Side-chain changes in an antibody Fv modelled against a DUF2442 domain

A tryptophan on a helix is the most distinctive residue of the site considered here, on a DUF2442 domain-containing protein from Chloroflexota. It forms a patch with a histidine and a methionine, beside strands that carry a tyrosine and several acidic side chains. All structures and binding effects described below are predicted by computation, and none has been measured.

Target sequence: MSTSSDNGQVTPQATGVRIAGNLLRIGLNDGRELKVWIDQAPWLKWLSGATPDQQERWSIEPQGFAVYWEDLDDGVEISHLLEMASANNATIELSLPPPGGGAEYERHVSS

Starting Fv: VH: QVQLVQSGAEVRKPGASVKVSCKASGDFYSNSAISWVRQAPGQGLEWMGGIYLVYGKANYAQAFQGRVTITANESTSTAYMELSSLRSEDTAIYYCARKQGEKSGFGYWGAGTLVTVSS VL: DIQMTQSPSTLSASIGDRVTITCRASEGISNLLAWYQQKPGKAPKLLIYKASTLQSGAPSRFSGSGSGTDFTLTISSLQPDDFATYYCQQYNSLPWTFGGGTKLEIK

Predicted starting complex, target first:
């Protein structure tokens, strides 16, 4: 995860990250959310095997195209996760928030 | 321990194609991008392209766009580089390499595959 | 593409000398710069990454400095094992690019 995945900068940007148990959630600036089951993805063993403190020390890279874990020197690129979700990868789900729960908020406020 | 094992040396005539493999093994943290770097005799290192094994996305240096195809088989942890329309100046050692972390350099290298293109 | 200009192309030095090799990027690459050592018939070996972080197992006489566009590799006291070719490489932006190399020869 060394560069932006799109030189035209049309890729949605990460605005927030949460890890709870085995679920990584990444909020996007277009109101969608990526859900990643990190214990079901062998390629995320570096994250699922880390301590909770290490998992909590994430940062969103410039322009929001990636999430990086400094202690682990590894991360995930938003464009790659979107491509995997489009290919129906079972460990990744892309969804909108439930109606009425925050749709107005996410469409008009940068989170 | 991560190891990158490459296929054996190849000899080809001009105009042919060659396909080199690179199998990753070892229990290492998951970023499985494999790059291909070539070195002609007496020359420097030239990055050709790479592929993330999990994502299946390949990226290419412009100099090789249209002649190189990089593919992967995630289930065997193997990357492949195919170079077409071979010329004598494609005679080189072709290395596969992998970064040791996202913001670290290429810490893992294969032993190289010599490809000789001769008439 | 980011061009990496490495100098000198050849350097002659004696055991015990302090050696400096330079690398310049055509655009800013932050600190995402690596140095490699290569001996004949062998794959390159990572020495330095993030411009100045010494690779595990590399001798402490190797050091790197710089950020942005101008970078240096220094060997504080040259040893016989250090005669090799050295390459810089940026990994800030695809495509990854290498410098042209510096062949370090015994004087």
């Amino acid at each position: 995860m060394s560069t932006s995945s799109d030189n035209g900068q049309v890729t949605p940007q990460a605005t927030g990250v949460r890890i709870a148990g085995n679920l990584l959630r990444i909020g996007l600036n277009d109101g969608r959310e990526l859900k990643v089951w990190i214990d079901q993805a062998p390629w995320l063993k570096w994250l699922s095997g880390a301590t909770p403190d290490q998992q909590e020390r994430w940062s969103i890279e410039p322009q929001g195209f990636a999430v990086y874990w400094e202690d682990l020197d590894d991360g995930v690129e938003i464009s790659h996760l979107l491509e995997m979700a489009s290919a129906n990868n079972a460990t990744i789900e892309l969804s909108l928030p439930p109606p009425g729960g925050g749709a107005e908020y996410e469409r008009h406020v940068s989170s | 321990q991560v190891q990158l094992v490459q296929s054996g040396a190849e000899v080809r005539k001009p105009g042919a194609s060659v396909k080199v493999s690179c199998k990753a093994s070892g229990d290492f943290y998951s970023n499985s991008a494999i790059s291909w770097v070539r070195q002609a005799p007496g020359q420097g290192l030239e990055w050709m392209g790479g592929i993330y094994l999990v994502y299946g996305k390949a990226n290419y240096a412009q100099a090789f766009q249209g002649r190189v195809t990089i593919t992967a088989n995630e289930s065997t942890s193997t990357a492949y580089m195919e170079l077409s329309s071979l010329r004598s100046e494609d005679t080189a050692i072709y290395y596969c390499a992998r970064k040791q972390g996202e913001k670290s350099g290429f810490g893992y290298w294969g032993a190289g595959t010599l490809v000789t293109v001769s008439s | 593409d980011i061009q990496m200009t490495q100098s000198p192309s050849t350097l002659s030095a004696s055991i015990g000398d302090r050696v400096t090799i330079t690398c310049r990027a055509s655009e800013g690459i932050s600190n995402l710069l690596a140095w490699y050592q290569q001996k004949p018939g062998k794959a390159p070996k990572l020495l330095i990454y993030k411009a100045s972080t010494l690779q595990s197992g590399a001798p402490s006489r190797f050091s790197g400095s710089g950020s942005g566009t101008d970078f240096t590799l220094t060997i504080s006291s040259l040893q016989p094992d250090d005669f090799a070719t050295y390459y810089c490489q940026q990994y800030n932006s695809l495509p990854w690019t290498f410098g042209g190399g510096t062949k370090l020869e015994i004087k």

Numbering is sequential along each chain and follows no antibody scheme. At the start, heavy-chain S30 in CDR-H1 meets target W43, while heavy-chain Y52, V54 and Y55 in CDR-H2 cover target W43, H80 and M84. In CDR-H3, heavy-chain E102, K103 and S104 engage target E61, Y68 and D73. Each mutant is made from, and compared with, the best design so far, called the template.

For predicted binding, heavy-chain K57N + G101N is strongly detrimental. In the template, heavy-chain K57 grazes target H80 and E83, and heavy-chain G101 grazes target D73. The mutant cannot be placed reliably on the target, so its contacts offer no explanation.

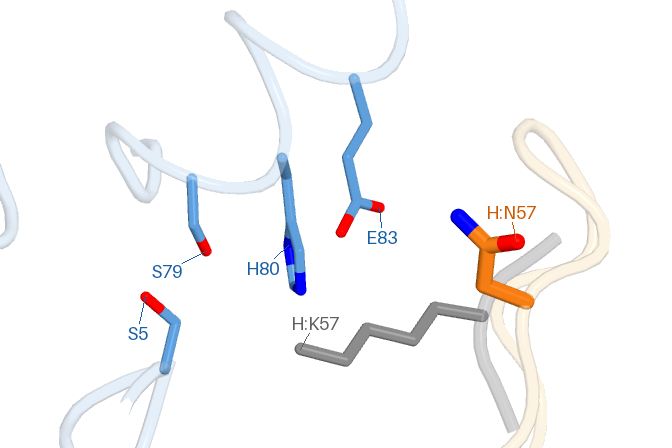
Heavy-chain K57N is overlaid on the template pose, with the old side chain gray, the new one orange and target S5, S79, H80 and E83 blue. Here and below, any dashes link polar atoms that lie close in one sampled model; the text follows the consensus of the predictions, so the two can differ.

When heavy-chain Y55I + E102M is introduced, modelled binding improves greatly, and this mutant becomes the template. The isoleucine keeps contact with target H80 and M84 but gives up W43. The glutamate sat near the like charges of target D74 and E77; the methionine lies against target Y68, D74 and G75 and retains the main-chain pairing with D73. Light-chain K50 gains a hydrogen bond to target Y68. Relief of repulsion is a plausible cause, although neither change is tested alone.

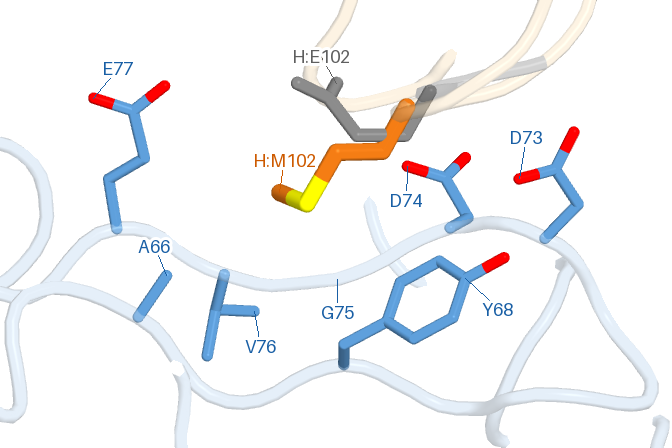
Heavy-chain E102M is shown with target Y68, D73, D74, G75 and E77.

The computed effect of heavy-chain D27W + S104M on binding is detrimental. The tryptophan loses the aspartate's marginal contact with target K45. The methionine rests against target D73 but cannot replace the serine's hydrogen bond to it, a loss that may outweigh a new salt bridge from heavy-chain K57 to target E83.

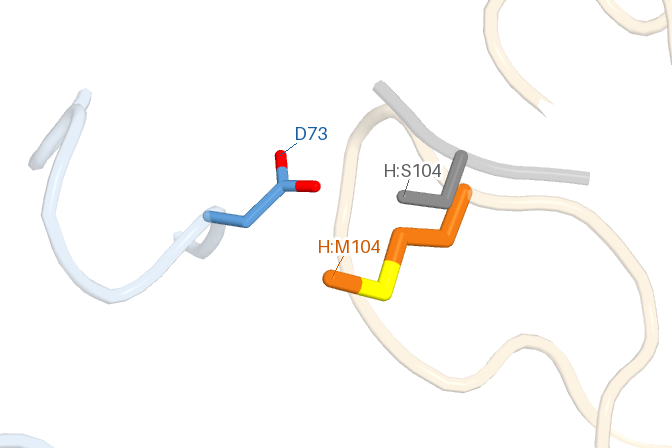
Heavy-chain S104M is shown with target D73.

Relative to the template, heavy-chain G101Y + K103Y makes the Fv a much poorer predicted binder. The lysine formed a salt bridge with target E61, lay against Y68 and bonded to D73 through its backbone. No dependable pose emerges for the mutant, so lost charge and crowding within CDR-H3 are only possible explanations.

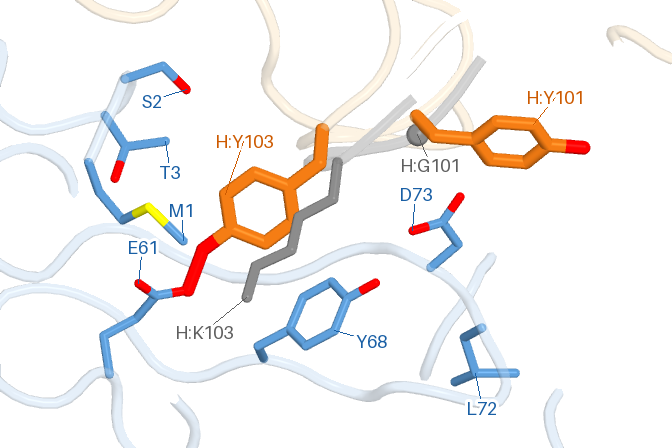
Heavy-chain G101Y + K103Y is shown with target E61, Y68, L72 and D73.

In simulations of the complex, the heavy-chain V54Y + K103Y + S104D mutant is predicted to bind less favorably than the template. Heavy-chain Y54 keeps the valine's contacts with target W43 and M84 and adds a hydrogen bond to H80. However, the salt bridge to target E61 becomes a hydrogen bond, and heavy-chain D104 brings a like charge to target D73 where serine offered a bond. Light-chain K50 also releases target Y68. The less suitable charge of CDR-H3 could mask a benefit elsewhere.

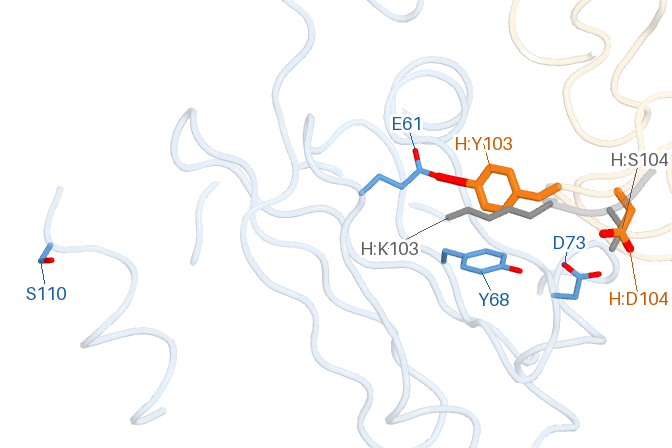
Heavy-chain K103Y + S104D is shown with target E61, Y68 and D73.

For heavy-chain S104L + light-chain Y49F, the predicted verdict is detrimental. Leucine replaces the hydrogen bond to target D73 with simple packing, and the light-chain framework position loses its faint contact with the same aspartate. Although heavy-chain S30 gains a bond to target D74, the result suggests that target D73 prefers a polar partner.

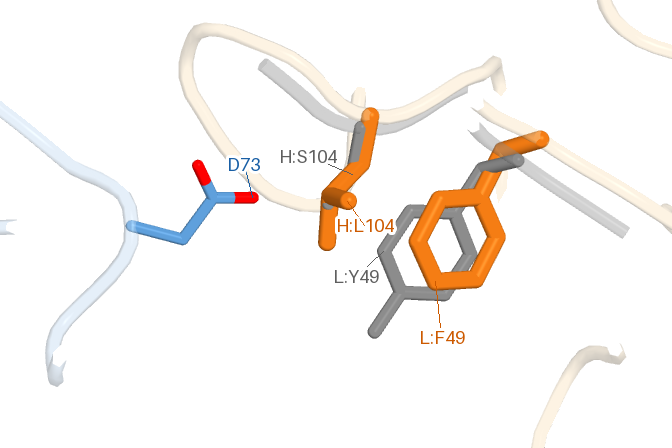
Heavy-chain S104L + light-chain Y49F is shown with target D73.

For modelled binding, heavy-chain Y29W + G101Y is strongly detrimental. Heavy-chain Y29 lay against target P42 and W43, whereas tryptophan only skims W43. Heavy-chain Y101 presses on target D73, and the hydrogen bonds from heavy-chain S104 to target D73 and from light-chain K50 to target Y68 disappear, though heavy-chain K57 pairs with target E83. A ring in place of glycine may disturb the fit of CDR-H3.

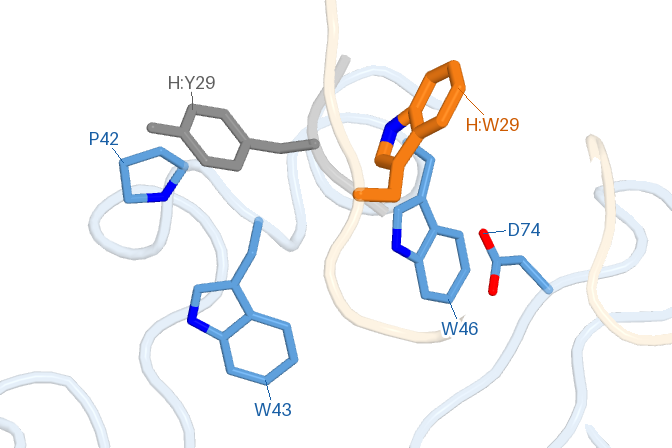
Heavy-chain Y29W is shown with target P42, W43, W46 and D74.

When heavy-chain Y52E + S104E is introduced, predicted binding is greatly weakened. Heavy-chain E52 still contacts target H80, but heavy-chain E104 sets a carboxylate against target D73 in place of a hydrogen bond. Heavy-chain N31 also comes away from target W43. Added negative charge probably suits this acidic surface poorly.

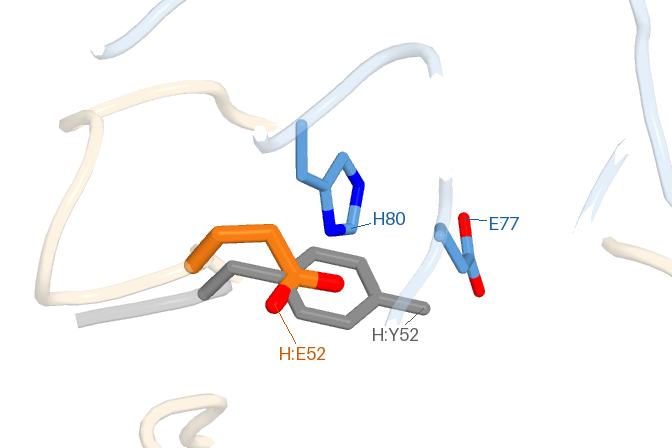
Heavy-chain Y52E is shown with target E77 and H80.

The expected effect of heavy-chain D27E + K103W on binding is strongly detrimental. The glutamate, like the aspartate before it, hardly reaches target K45. The tryptophan lies on target E61 and Y68 without the lysine's salt bridge or its backbone bond to target D73. The Fv shifts, and heavy-chain S104 and light-chain K50 lose their hydrogen bonds to the target, suggesting that the lysine helps to locate the loop.

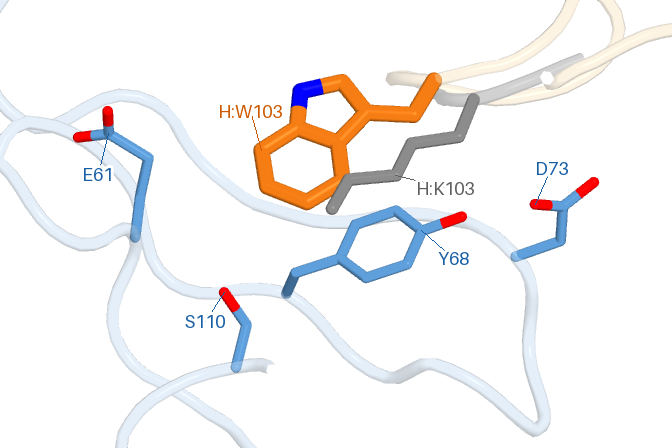
Heavy-chain K103W is shown with target E61, Y68 and D73.

Relative to the template, heavy-chain Y52N + I55V + light-chain Y49W gives a roughly equivalent predicted binder, and the changes are not kept. The asparagine scarcely reaches target H80, on which the tyrosine rested, and the valine keeps target H80 but loses M84. Light-chain W49 now lies against target D73, and heavy-chain S30 bonds to target D74, so losses and gains may cancel.

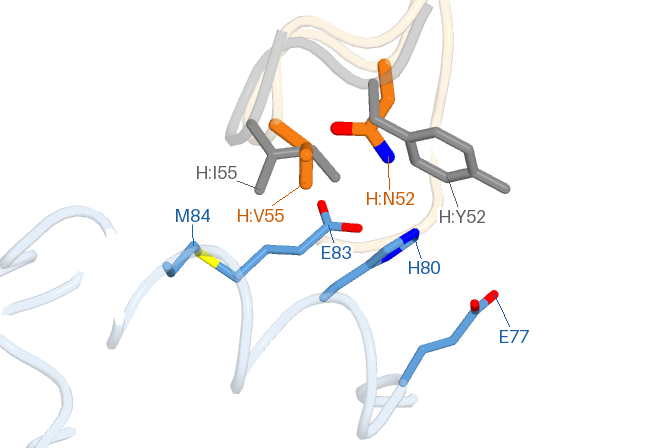
Heavy-chain Y52N + I55V is shown with target E77, H80, E83 and M84.

In simulations, the heavy-chain N31L + Y52Q mutant is predicted to bind about as favorably as the template, which is retained. The leucine preserves contact with target W43 but lacks the asparagine's hydrogen bond to the target G75 backbone. Glutamine takes over the tyrosine's contact with target H80, which suggests that a ring is dispensable there.

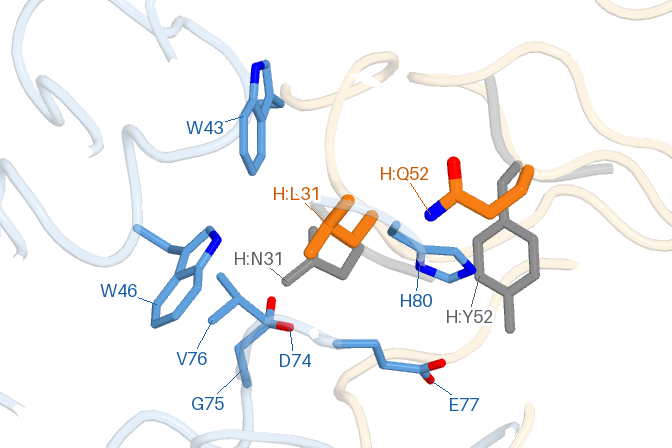
Heavy-chain N31L + Y52Q is shown with target W43, G75 and H80.

For heavy-chain S30R + V54Y, the predicted verdict is beneficial, and this mutant becomes the template. The serine only brushed target W43, W46 and D74; the longer, cationic arginine forms a salt bridge with target D74 and bonds to the L72 backbone. The tyrosine covers target W43 and M84, as valine did, and adds packing and a hydrogen bond at H80. Heavy-chain N31 and M102 gain backbone bonds to target D74 and D73, respectively, and heavy-chain K57 pairs with target E83. These gains apparently outweigh heavy-chain Y29 leaving target P42 and W43, and light-chain K50 losing its bond to target Y68.

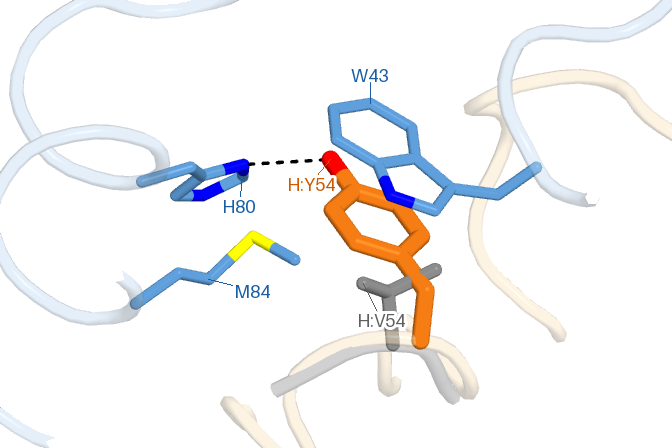
Heavy-chain V54Y is shown with target W43, H80 and M84.

For computed binding, heavy-chain N31D + Y54D + I55T is strongly detrimental. Heavy-chain D31 stays on target W43 but loses the bonds to D74 and G75. Heavy-chain D54 bonds to target H80 without covering W43 or M84, and heavy-chain T55 keeps target E83 and M84 but leaves H80. The CDR-H3 backbone releases target D73, which pairs instead with light-chain K50. Extra acid and reduced hydrophobic cover probably both contribute.

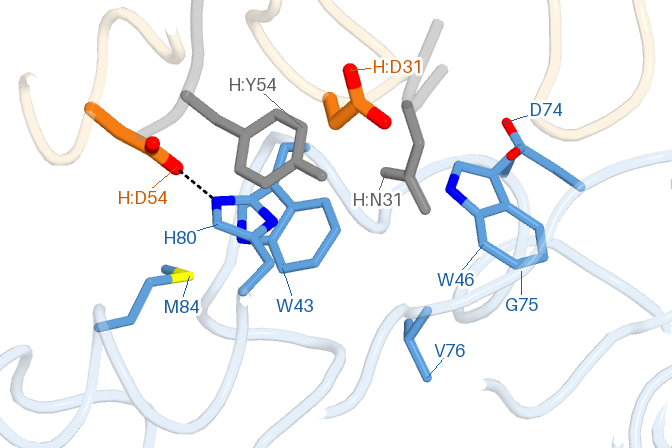
Heavy-chain N31D + Y54D is shown with target W43, D74, G75, H80 and M84.

When heavy-chain F28L + S32Q + M102R is introduced, predicted binding improves, and this mutant becomes the template. Neither residue at heavy-chain position 28 holds a lasting contact, but the glutamine bonds to target D74, which the serine did not reach. The arginine retains the methionine's packing and backbone bonds and adds salt bridges to target E61 and E77. Heavy-chain Y54 loses its packing on target H80 but keeps the hydrogen bond. A closer match to the target's carboxylates is the likely gain.

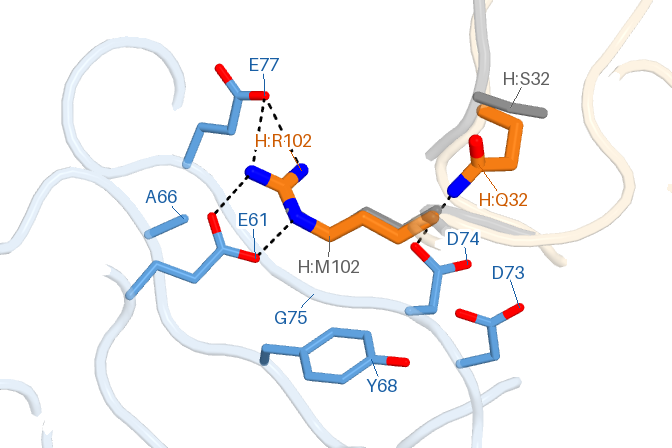
Heavy-chain S32Q + M102R is shown with target E61, Y68, D73, D74 and E77.

The modelled effect of heavy-chain Y54F + G101F on binding is strongly detrimental. The changes remove the hydroxyl available to target H80 and put a ring in place of the glycine beside target D73. The mutant's placement is too uncertain to interpret, though the result resembles those of earlier replacements of this glycine.

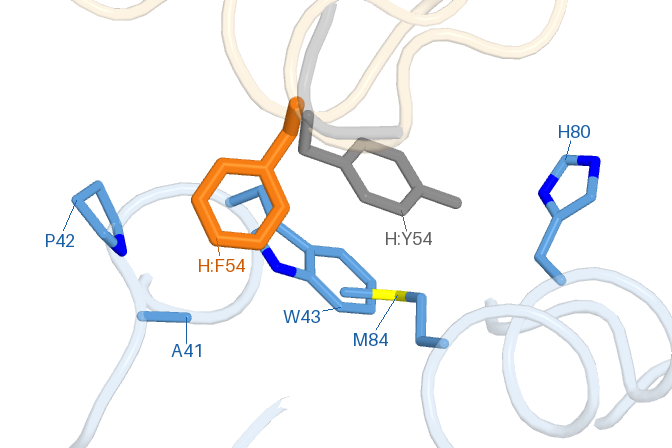
Heavy-chain Y54F is overlaid on the template pose with target W43, H80 and M84.

Relative to the template, heavy-chain R30S + R102F gives an about equally good predicted binder, and the template stands. The serine offers target D74 a hydrogen bond in place of a salt bridge. The phenylalanine forfeits the salt bridges to target E61 and E77 but keeps the backbone bonds to D73 and spreads over target M1, E61, F65, A66, Y68, D74 and G75. Heavy-chain Y52 bonds to target E77, and the light chain meets the target's amino terminus, while heavy-chain Y29 loses its main-chain bond to target W46. Broader packing may compensate for the lost charge pairs.

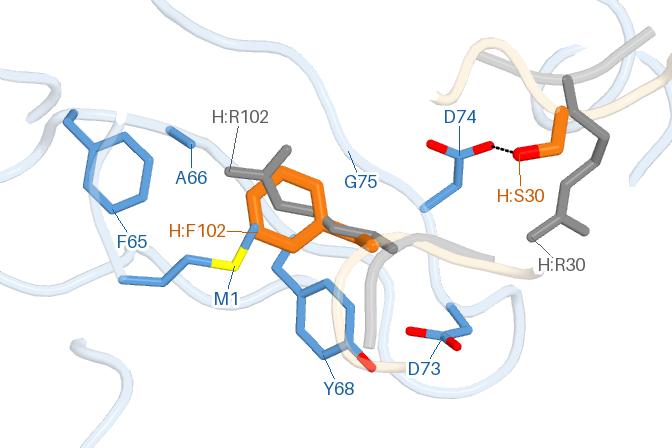
Heavy-chain R30S + R102F is shown with target M1, F65, A66, Y68, D73, D74 and G75.

In simulations, the heavy-chain Y52F + G101S mutant is predicted to bind less favorably than the template. Phenylalanine preserves the contact with target H80, and serine gains a hydrogen bond to target D73. However, heavy-chain Y29 and R102 each lose a backbone bond, to target W46 and D73 respectively, and heavy-chain R30 no longer lies against target D74. Even a small side chain replacing the glycine may unsettle its neighbors.

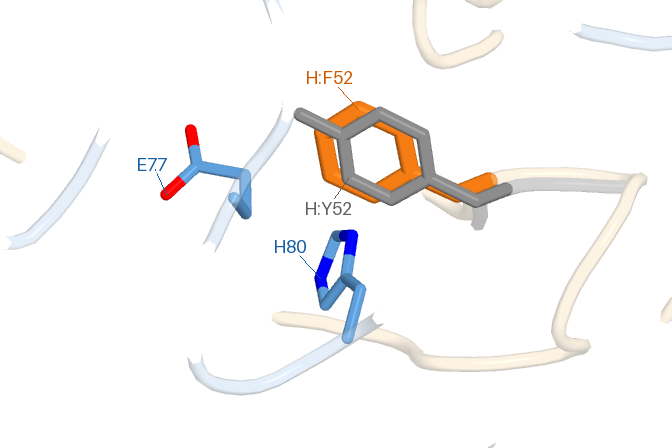
Heavy-chain Y52F is shown with target E77 and H80.

The best design overall carries heavy-chain F28L + S30R + S32Q + V54Y + Y55I + E102R. It is predicted to bind far better than the starting Fv, and its interface is modelled with confidence.

Final Fv: VH: QVQLVQSGAEVRKPGASVKVSCKASGDLYRNQAISWVRQAPGQGLEWMGGIYLYIGKANYAQAFQGRVTITANESTSTAYMELSSLRSEDTAIYYCARKQGRKSGFGYWGAGTLVTVSS VL: DIQMTQSPSTLSASIGDRVTITCRASEGISNLLAWYQQKPGKAPKLLIYKASTLQSGAPSRFSGSGSGTDFTLTISSLQPDDFATYYCQQYNSLPWTFGGGTKLEIK

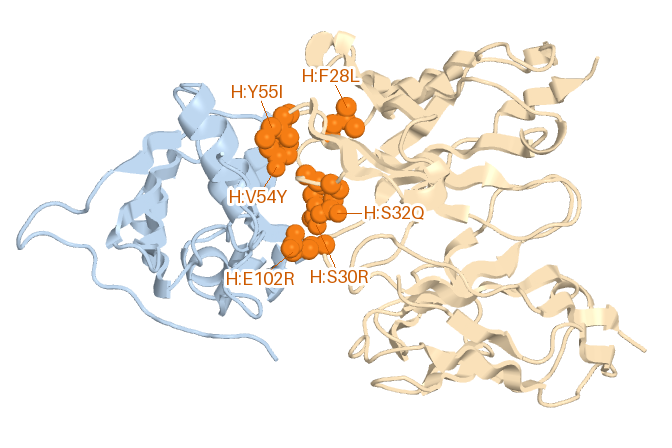
The final complex is shown with the target pale blue, the Fv pale orange and the side chains that differ from the start as orange spheres.

The predictions favor a heavy chain that meets the target's acidic surface with positive charge and hydrogen-bond donors, although every mutant combines changes and the preferences of single positions are inferred. In CDR-H1, heavy-chain R30, N31 and Q32 converge on target D74. In CDR-H3, heavy-chain R102 and K103 pair with target E61, the arginine also reaches target E77, and both cover target Y68, while their backbone and heavy-chain S104 hold target D73. Phenylalanine at heavy-chain position 102 is predicted to do about as well when accompanied by heavy-chain S30. On the helical patch of target W43, H80 and M84, the favored partners are heavy-chain Y54, a ring that can also hydrogen-bond, and the aliphatic heavy-chain I55, with heavy-chain K57 pairing with target E83. Heavy-chain position 52 appears to tolerate neutral amides.

The predictions disfavor new acidic side chains at the interface, aromatic replacements for heavy-chain K103, and hydrophobic or acidic replacements for heavy-chain S104. They also favor keeping heavy-chain G101: it makes almost no contact, yet every mutant that gives it a side chain is predicted to bind less well.